The starting design was a 67-residue minibinder with two helices joined by an acidic loop. Its target was a DUF493 domain-containing protein from Spirochaetota, possibly a single domain of it.

Target sequence: MIPGLTSDTIEFPVSYTLKVIMETSKGDENNINFITEVLIAMNIPFSNWSKKKSGEGKYTSYSVDITVETLIILRLLYTEIKANPDVKFAI

Starting design: DDDDALLKKLIFLLIKMFFYDDDDDDNLIYKIVKLSEKLKPYTFTLTQYMVYLQQEKKKAKKKKKNQ

Backbone model:
Amino acid sequence: MIPGLTSDTIEFPVSYTLKVIMETSKGDENNINFITEVLIAMNIPFSNWSKKKSGEGKYTSYSVDITVETLIILRLLYTEIKANPDVKFAI
Amino acid sequence: DDDDALLKKLIFLLIKMFFYDDDDDDNLIYKIVKLSEKLKPYTFTLTQYMVYLQQEKKKAKKKKKNQ
């Protein structure tokens, strides 16, 4: 059971940190470009990139601050990001 | 239910990742990936919850700063 999901949970527009965990092997430039292209295509403003590699180096978590205008846009964002097979988790 | 327990564990790991500056847990990213593979049907509902938590934390910070 997932707590806190009621009809008035998120107030839009919402600013939060997007985290995308990807396989490290494709390189940071390719991985960040992929995420950036999705954000640009959806007109989602973003800033403040950071990254953290897993201890074994297999995965990298990319973090970026974004502002999302509606729940529909939020849902579509994750659908587009998860369509890339190199994305292992996005939140 | 087994899914419920796994979901609570994934939420705990995500809270650590977003709200606690513990750079010493090198396995956190790996644990999240592995656990999320077992919980694919819940991923967007979980995303909504984590976005909500981040929004609420920012509201609390603004209240303290404005006082």

The binder's first helix rested Leu14, Met17 and Phe18 against the target's strand residues Lys19, Phe89 and Ile91, and its loop lay beside target Lys52 and Gly55. The long second helix made most of the contacts. It began on the strands around target Ile21 and Tyr59, passed the helix bearing Leu71 and Tyr78 and the N-terminal segment, and ended in polar contacts with Glu11, Ser15 and Thr17.

All structures were computed, and the effect of each mutation was judged from how a prediction scored the interface, with nothing measured. Each candidate was built on the running best and compared with it.

## Candidate 1: S36F

S36F, in the second helix, ranked lower than the starting design. The serine had sat against target Phe89, and the phenylalanine kept that contact while also reaching Lys82. However, binder Ile29 lost target Lys52 and binder Ile32 lost target Ile21, suggesting that the bulky ring disturbed the seating of the helix.

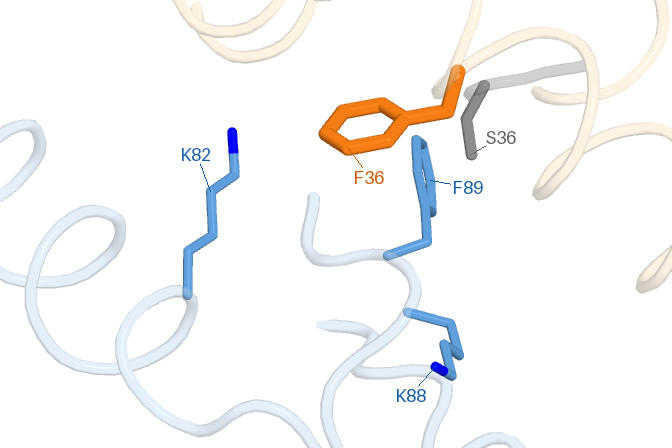
S36F is shown near target Lys82, Lys88 and Phe89, with the old side chain gray, the new one orange and target residues blue. In every panel, a dashed line is a polar contact in that particular model; only those that persist from model to model count as bonds in the text.

## Candidate 2: I32T

I32T left predicted affinity essentially unchanged and was not kept. Threonine, branched like isoleucine but smaller and more polar, still met target Ile21 and Phe89. Binder Asp23 lost its salt bridge to target Lys52 at no evident cost.

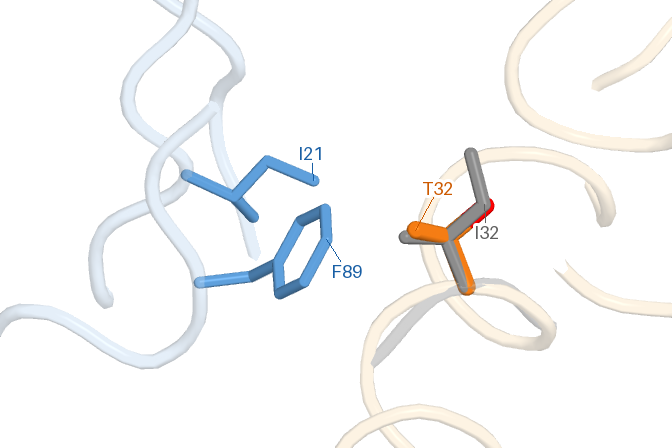
I32T is shown with target Ile21 and Phe89.

## Candidate 3: D21P and Q48I

Together, D21P and Q48I were predicted to strengthen binding, and the candidate became the running best. In the second helix, Gln48 had leaned on target Leu71, whereas isoleucine met Leu5 and Ile10, plausibly a better match of nonpolar surfaces. The new loop proline only grazed target Lys52, and binder Asp23 lost its bridge to that lysine. Neither mutation was tested alone, so the credit was shared.

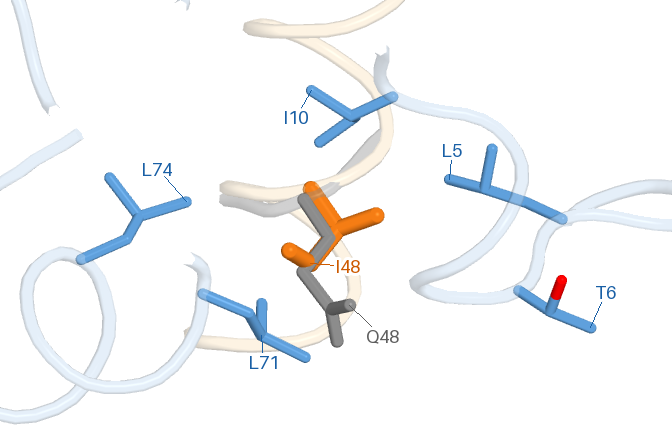
Q48I is shown among target Leu5, Thr6, Ile10, Leu71 and Leu74.

## Candidate 4: K58E

K58E scored level with the running best and was set aside. Late in the second helix, the lysine had hydrogen-bonded to the backbone of target Ser15, while glutamate found no lasting partner. That bond apparently contributed little.

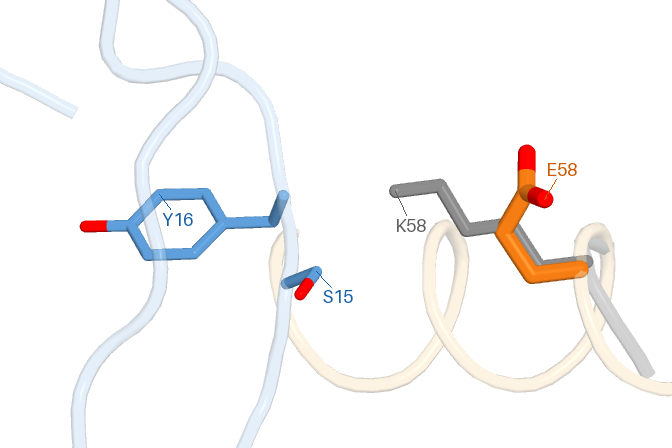
K58E is shown beside target Ser15 and Tyr16.

## Candidate 5: D26E and K34R

D26E with K34R made no appreciable difference, and neither was retained. Loop position 26 lost its packing against target Gly55 but kept their backbone-to-backbone hydrogen bond, which requires no particular side chain. Binder Lys34 had lain near the like-charged target Lys58, and arginine made no persistent contact.

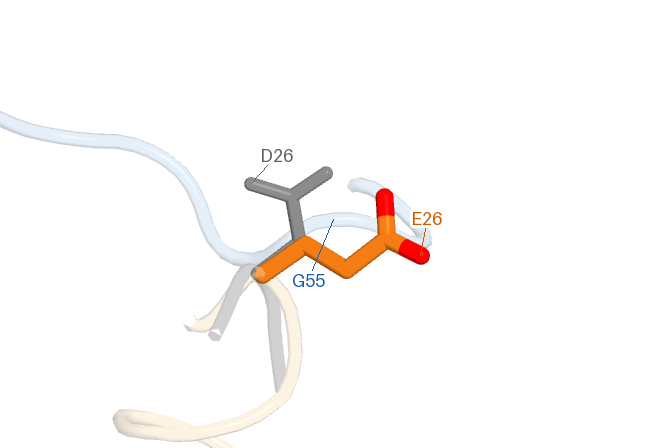
D26E is shown next to target Gly55.

## Candidate 6: L7F and V33A

Predicted affinity decreased with L7F and V33A. In the first helix, phenylalanine replaced a glancing contact with target Met1 by packing against Ile2. In the second, Val33 had touched target Ile21, Tyr59 and Lys88, of which alanine reached only Tyr59. The lost packing was the likelier cause, although the pair could not be separated.

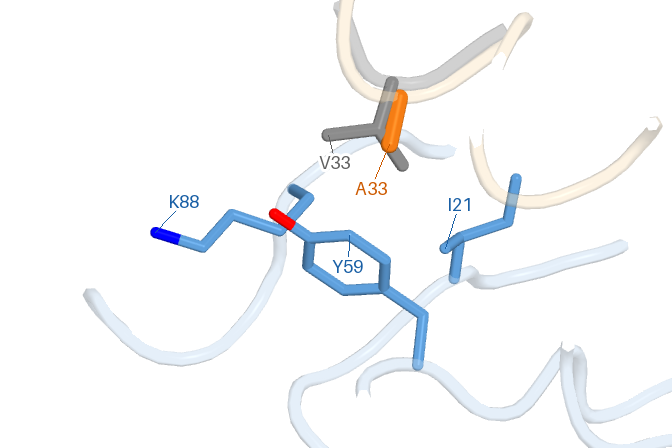
V33A is shown with target Ile21, Tyr59 and Lys88.

## Candidate 7: F18I

F18I, in the first helix, was superior by the score and was carried forward. Phenylalanine had covered target Lys19 and Ile91, while isoleucine retained only Lys19, and binder Phe44 lost target Leu71 and Leu74. The smaller side chain may have fitted more easily, but the contacts did not explain the gain.

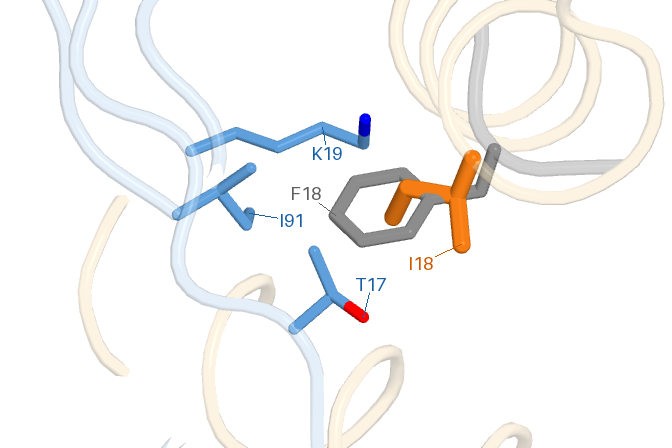
F18I is shown against target Thr17, Lys19 and Ile91.

## Candidate 8: I29W and F44W

The pair I29W and F44W, both in the second helix, scored below the running best. Trp29 kept the isoleucine's contacts with target Ile21, Lys52, Ser54 and Ser61, adding Tyr59 and a hydrogen bond to the Lys52 backbone. Trp44 extended from target Arg75 to Leu71 and Leu74. Binder Thr43, however, lost its hydrogen bond to target Lys82. Despite the added contacts, one or both rings may have been too large.

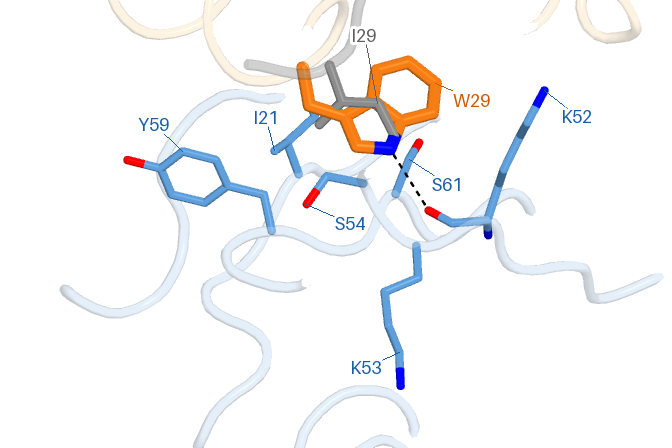
I29W is shown among target Ile21, Lys52, Lys53, Ser54, Tyr59 and Ser61.

## Candidate 9: N27M and K58Q

N27M and K58Q ranked alongside the running best without replacing it. At the start of the second helix, methionine gave up a faint contact with target Glu56. Glutamine at 58 merely brushed target Ser15, again suggesting that the lysine's hydrogen bond was dispensable.

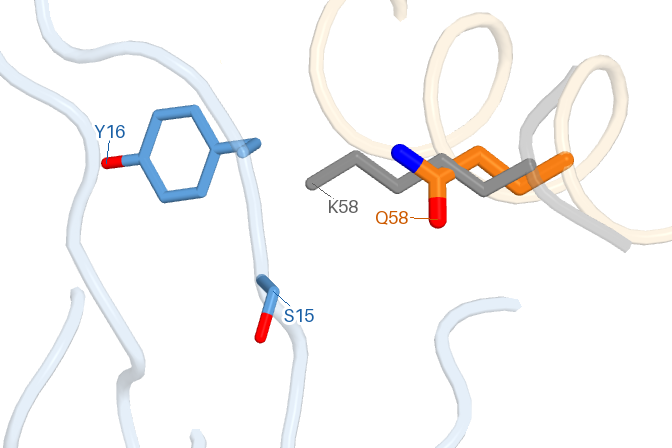
K58Q is shown near target Ser15 and Tyr16.

## Candidate 10: D24N and Q54D

D24N with Q54D was predicted to weaken binding greatly. Loop position 24 had no stable target contact in either form. In the second helix, Gln54 had lain against target Tyr16 and hydrogen-bonded to the Thr17 backbone, and aspartate kept only the packing. Being shorter and normally unable to donate a side-chain hydrogen bond, it was the more probable culprit.

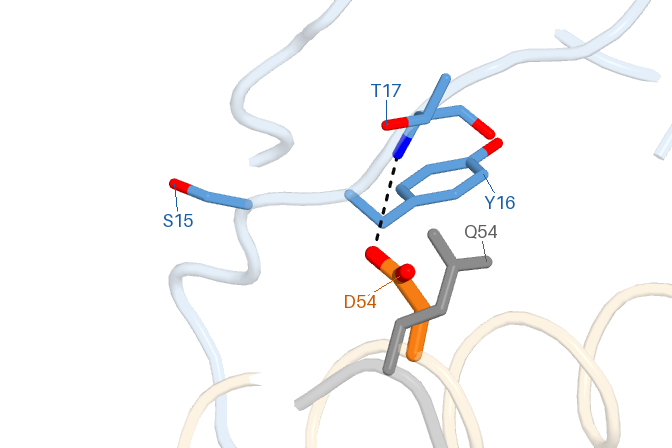
Q54D is shown beside target Ser15, Tyr16 and Thr17.

## Candidate 11: L28I

With L28I the score held steady, and the leucine stayed. Neither isomer engaged the target from this position early in the second helix, so there was little to gain or lose.

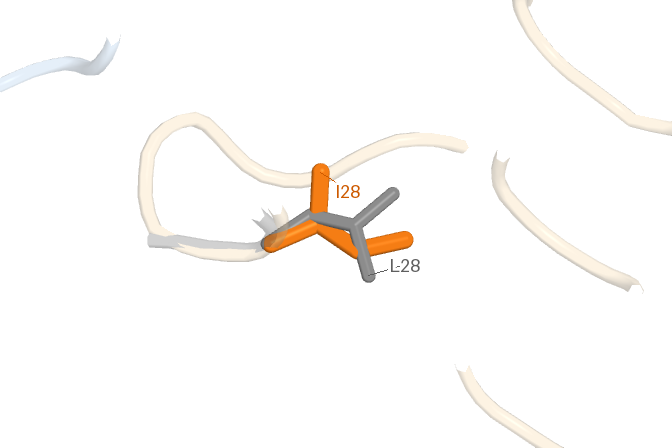
L28I is shown with no target residue close enough to be drawn.

## Candidate 12: Q55K

Q55K ranked far lower than the running best. In the second helix, the glutamine had packed against target Glu11 and Val14 and hydrogen-bonded to the Glu11 backbone. Lysine preserved the bond but lost the packing, and binder Lys59 lost its salt bridge to Glu11. A close-fitting neutral amide seemed to suit this site better than another positive charge, even beside an acidic residue.

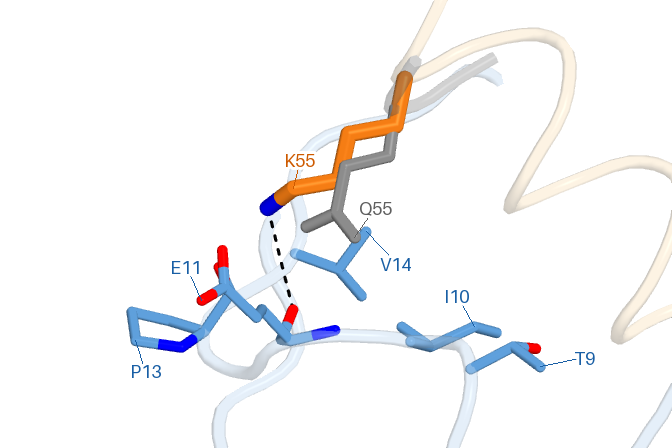
Q55K is shown with target Thr9, Ile10, Glu11, Pro13 and Val14.

## Candidate 13: N27S

N27S had no clear effect on predicted affinity and was dropped. Like methionine before it, serine lost the asparagine's marginal contact with target Glu56, which evidently mattered little.

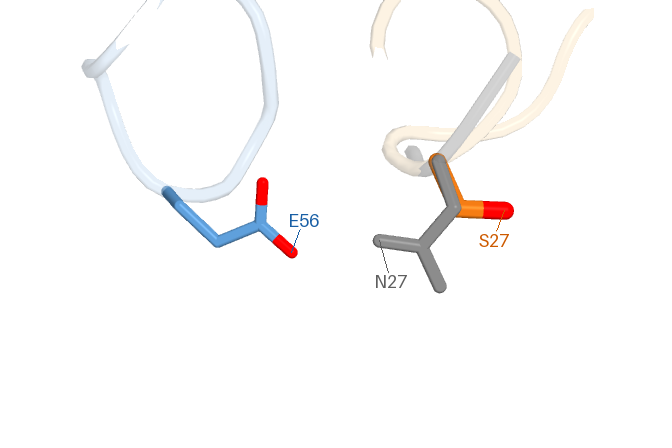
N27S is shown near target Glu56.

## Candidate 14: I32Y and Y52N

The candidate carrying I32Y and Y52N was markedly inferior by the score. Tyr32 met target Ile21 and Phe89 as isoleucine had, while Asn52 only skimmed Thr9 and Ile10 where tyrosine had rested on Thr9. Binder Asp25 gained a salt bridge to target Lys52, but binder Asp26 lost its backbone bond to target Gly55 and binder Ile29 lost target Ser54. Crowding at 32, lost packing at 52, or both could have been responsible.

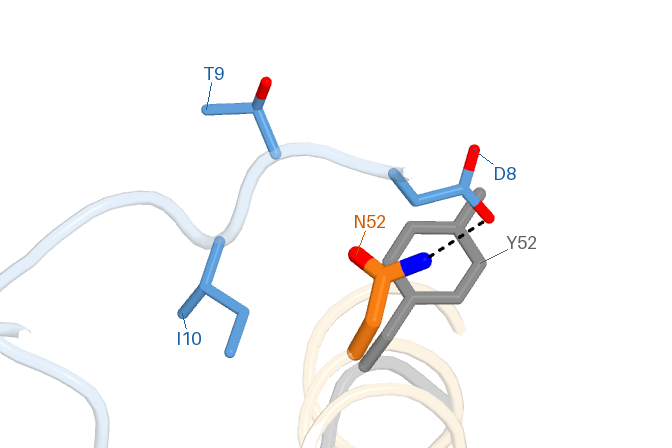
Y52N is shown beside target Asp8, Thr9 and Ile10.

## Candidate 15: I48V and K58R

I48V and K58R together scored about the same as the running best, which stood. Valine maintained the contact with target Ile10, so a smaller aliphatic side chain appeared sufficient. Arginine kept the hydrogen bond to the backbone of target Ser15 and added packing there, without net benefit.

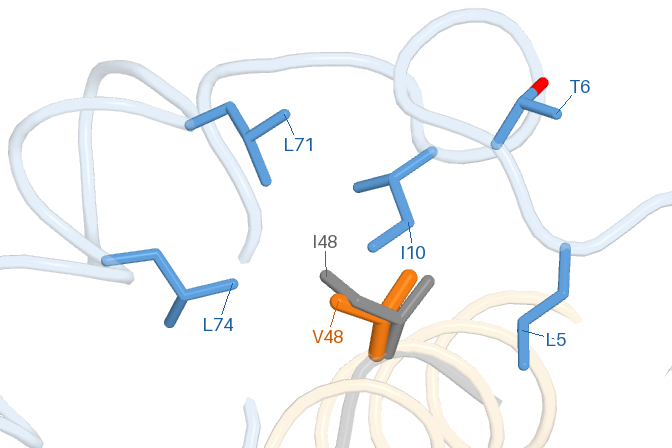
I48V is shown among target Leu5, Thr6, Ile10, Leu71 and Leu74.

## Candidate 16: I48L and Y52Q

Predicted affinity was similarly unmoved by I48L and Y52Q, and neither was adopted. Leucine held target Ile10 and added Ser7, while glutamine exchanged the tyrosine's packing on target Thr9 for a hydrogen bond. In this pairing at least, position 52 did not need an aromatic ring.

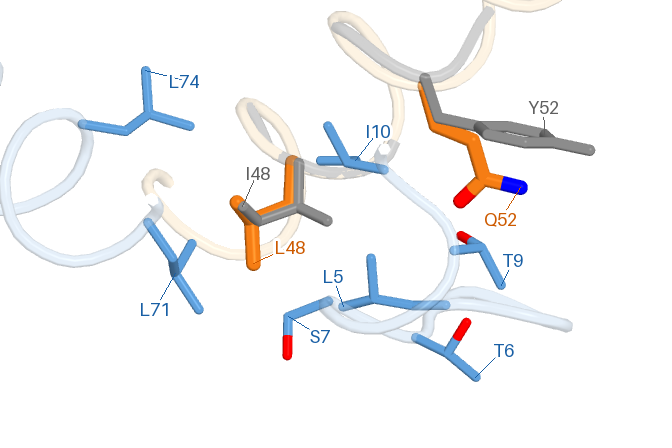
I48L and Y52Q are shown with target Leu5, Thr6, Ser7, Thr9, Ile10, Leu71 and Leu74.

## Candidate 17: D26L and K34Y

D26L with K34Y ranked about equal to the running best and went no further. Like glutamate earlier, Leu26 lost the packing on target Gly55 but kept the backbone bond. Tyr34 removed the like-charge pairing with target Lys58 and made no firm contact, implying that any repulsion had been minor.

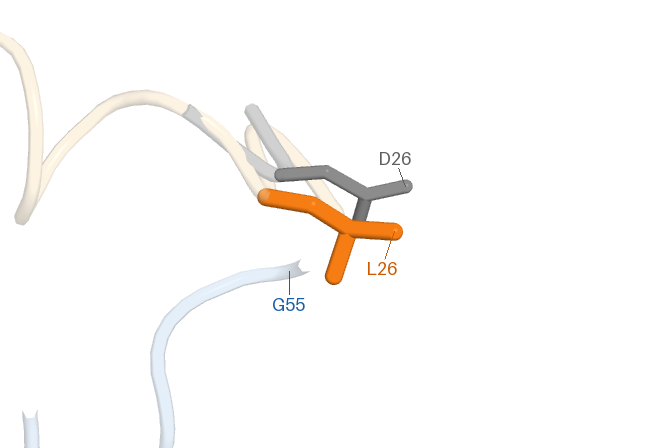
D26L is shown next to target Gly55.

## Candidate 18: P21V and Y49S

P21V and Y49S caused a large decrease in predicted affinity. The proline's backbone had by now formed a hydrogen bond to target Lys52, which valine scarcely touched. In the second helix, Tyr49 had covered target Leu5, whereas serine only grazed Ile2 and Leu5. A looser loop and an uncovered hydrophobic patch were both plausible causes.

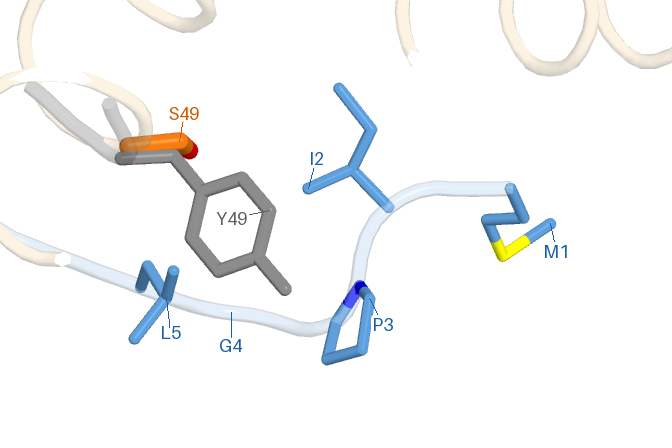
Y49S is shown near target Met1, Ile2, Pro3, Gly4 and Leu5.

## Candidate 19: K40E and T47V

K40E with T47V, both in the second helix, scored above the running best and replaced it. Lys40 had lacked a consistent partner, but glutamate formed a salt bridge with target Lys82. Valine kept the threonine's contacts with target Tyr78 and Ile91 while substituting a methyl for the hydroxyl, and binder Phe44 regained target Leu71 and Leu74. Charge pairing, a less polar contact, or both may have helped.

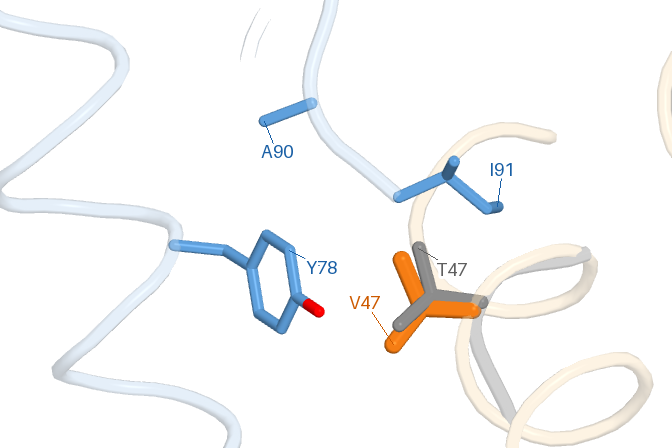
T47V is shown against target Tyr78, Ala90 and Ile91.

## The final design and the target's preferences

Candidate 19 was the best overall. It carried F18I, D21P, K40E, T47V and Q48I, ranked far higher than the starting design, and had a confidently predicted interface.

Final design: DDDDALLKKLIFLLIKMIFYPDDDDDNLIYKIVKLSEKLEPYTFTLVIYMVYLQQEKKKAKKKKKNQ

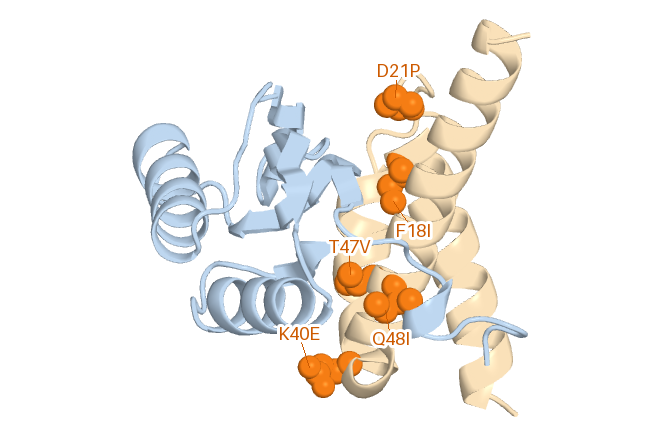
The final complex is shown with the target pale blue, the binder pale orange and side chains that differ from the start as orange spheres.

The predictions favored a largely hydrophobic second helix with moderately sized side chains. Binder Ile29, Ile32 and Val33 covered the strands around target Ile21, Tyr59 and Phe89, with a small serine at 36. Further along, they favored valine at 47 against target Tyr78 and Ile91, an aliphatic residue at 48 against Ile10, and tyrosine at 49 over Leu5. Isoleucine was preferred to phenylalanine at binder position 18, and proline at 21 accompanied the better designs.

The favored polar residues were binder Gln55 at target Glu11 and Val14, Gln54 at the target's Thr17 backbone, and Glu40 opposite target Lys82. Of these, only Gln55 was tested in isolation. Binder positions 26, 27, 28, 34 and 58 tolerated every substitution tried.

The clearest things to avoid were phenylalanine at binder position 36 and lysine at 55. Paired mutations also argued, less directly, against larger aromatics at 29, 32 and 44, and against shortening the side chains at 33, 49 or 54, or placing asparagine at 52. Throughout, the predictions appeared to reward side chains that fitted their sites more than those that simply touched more of the target.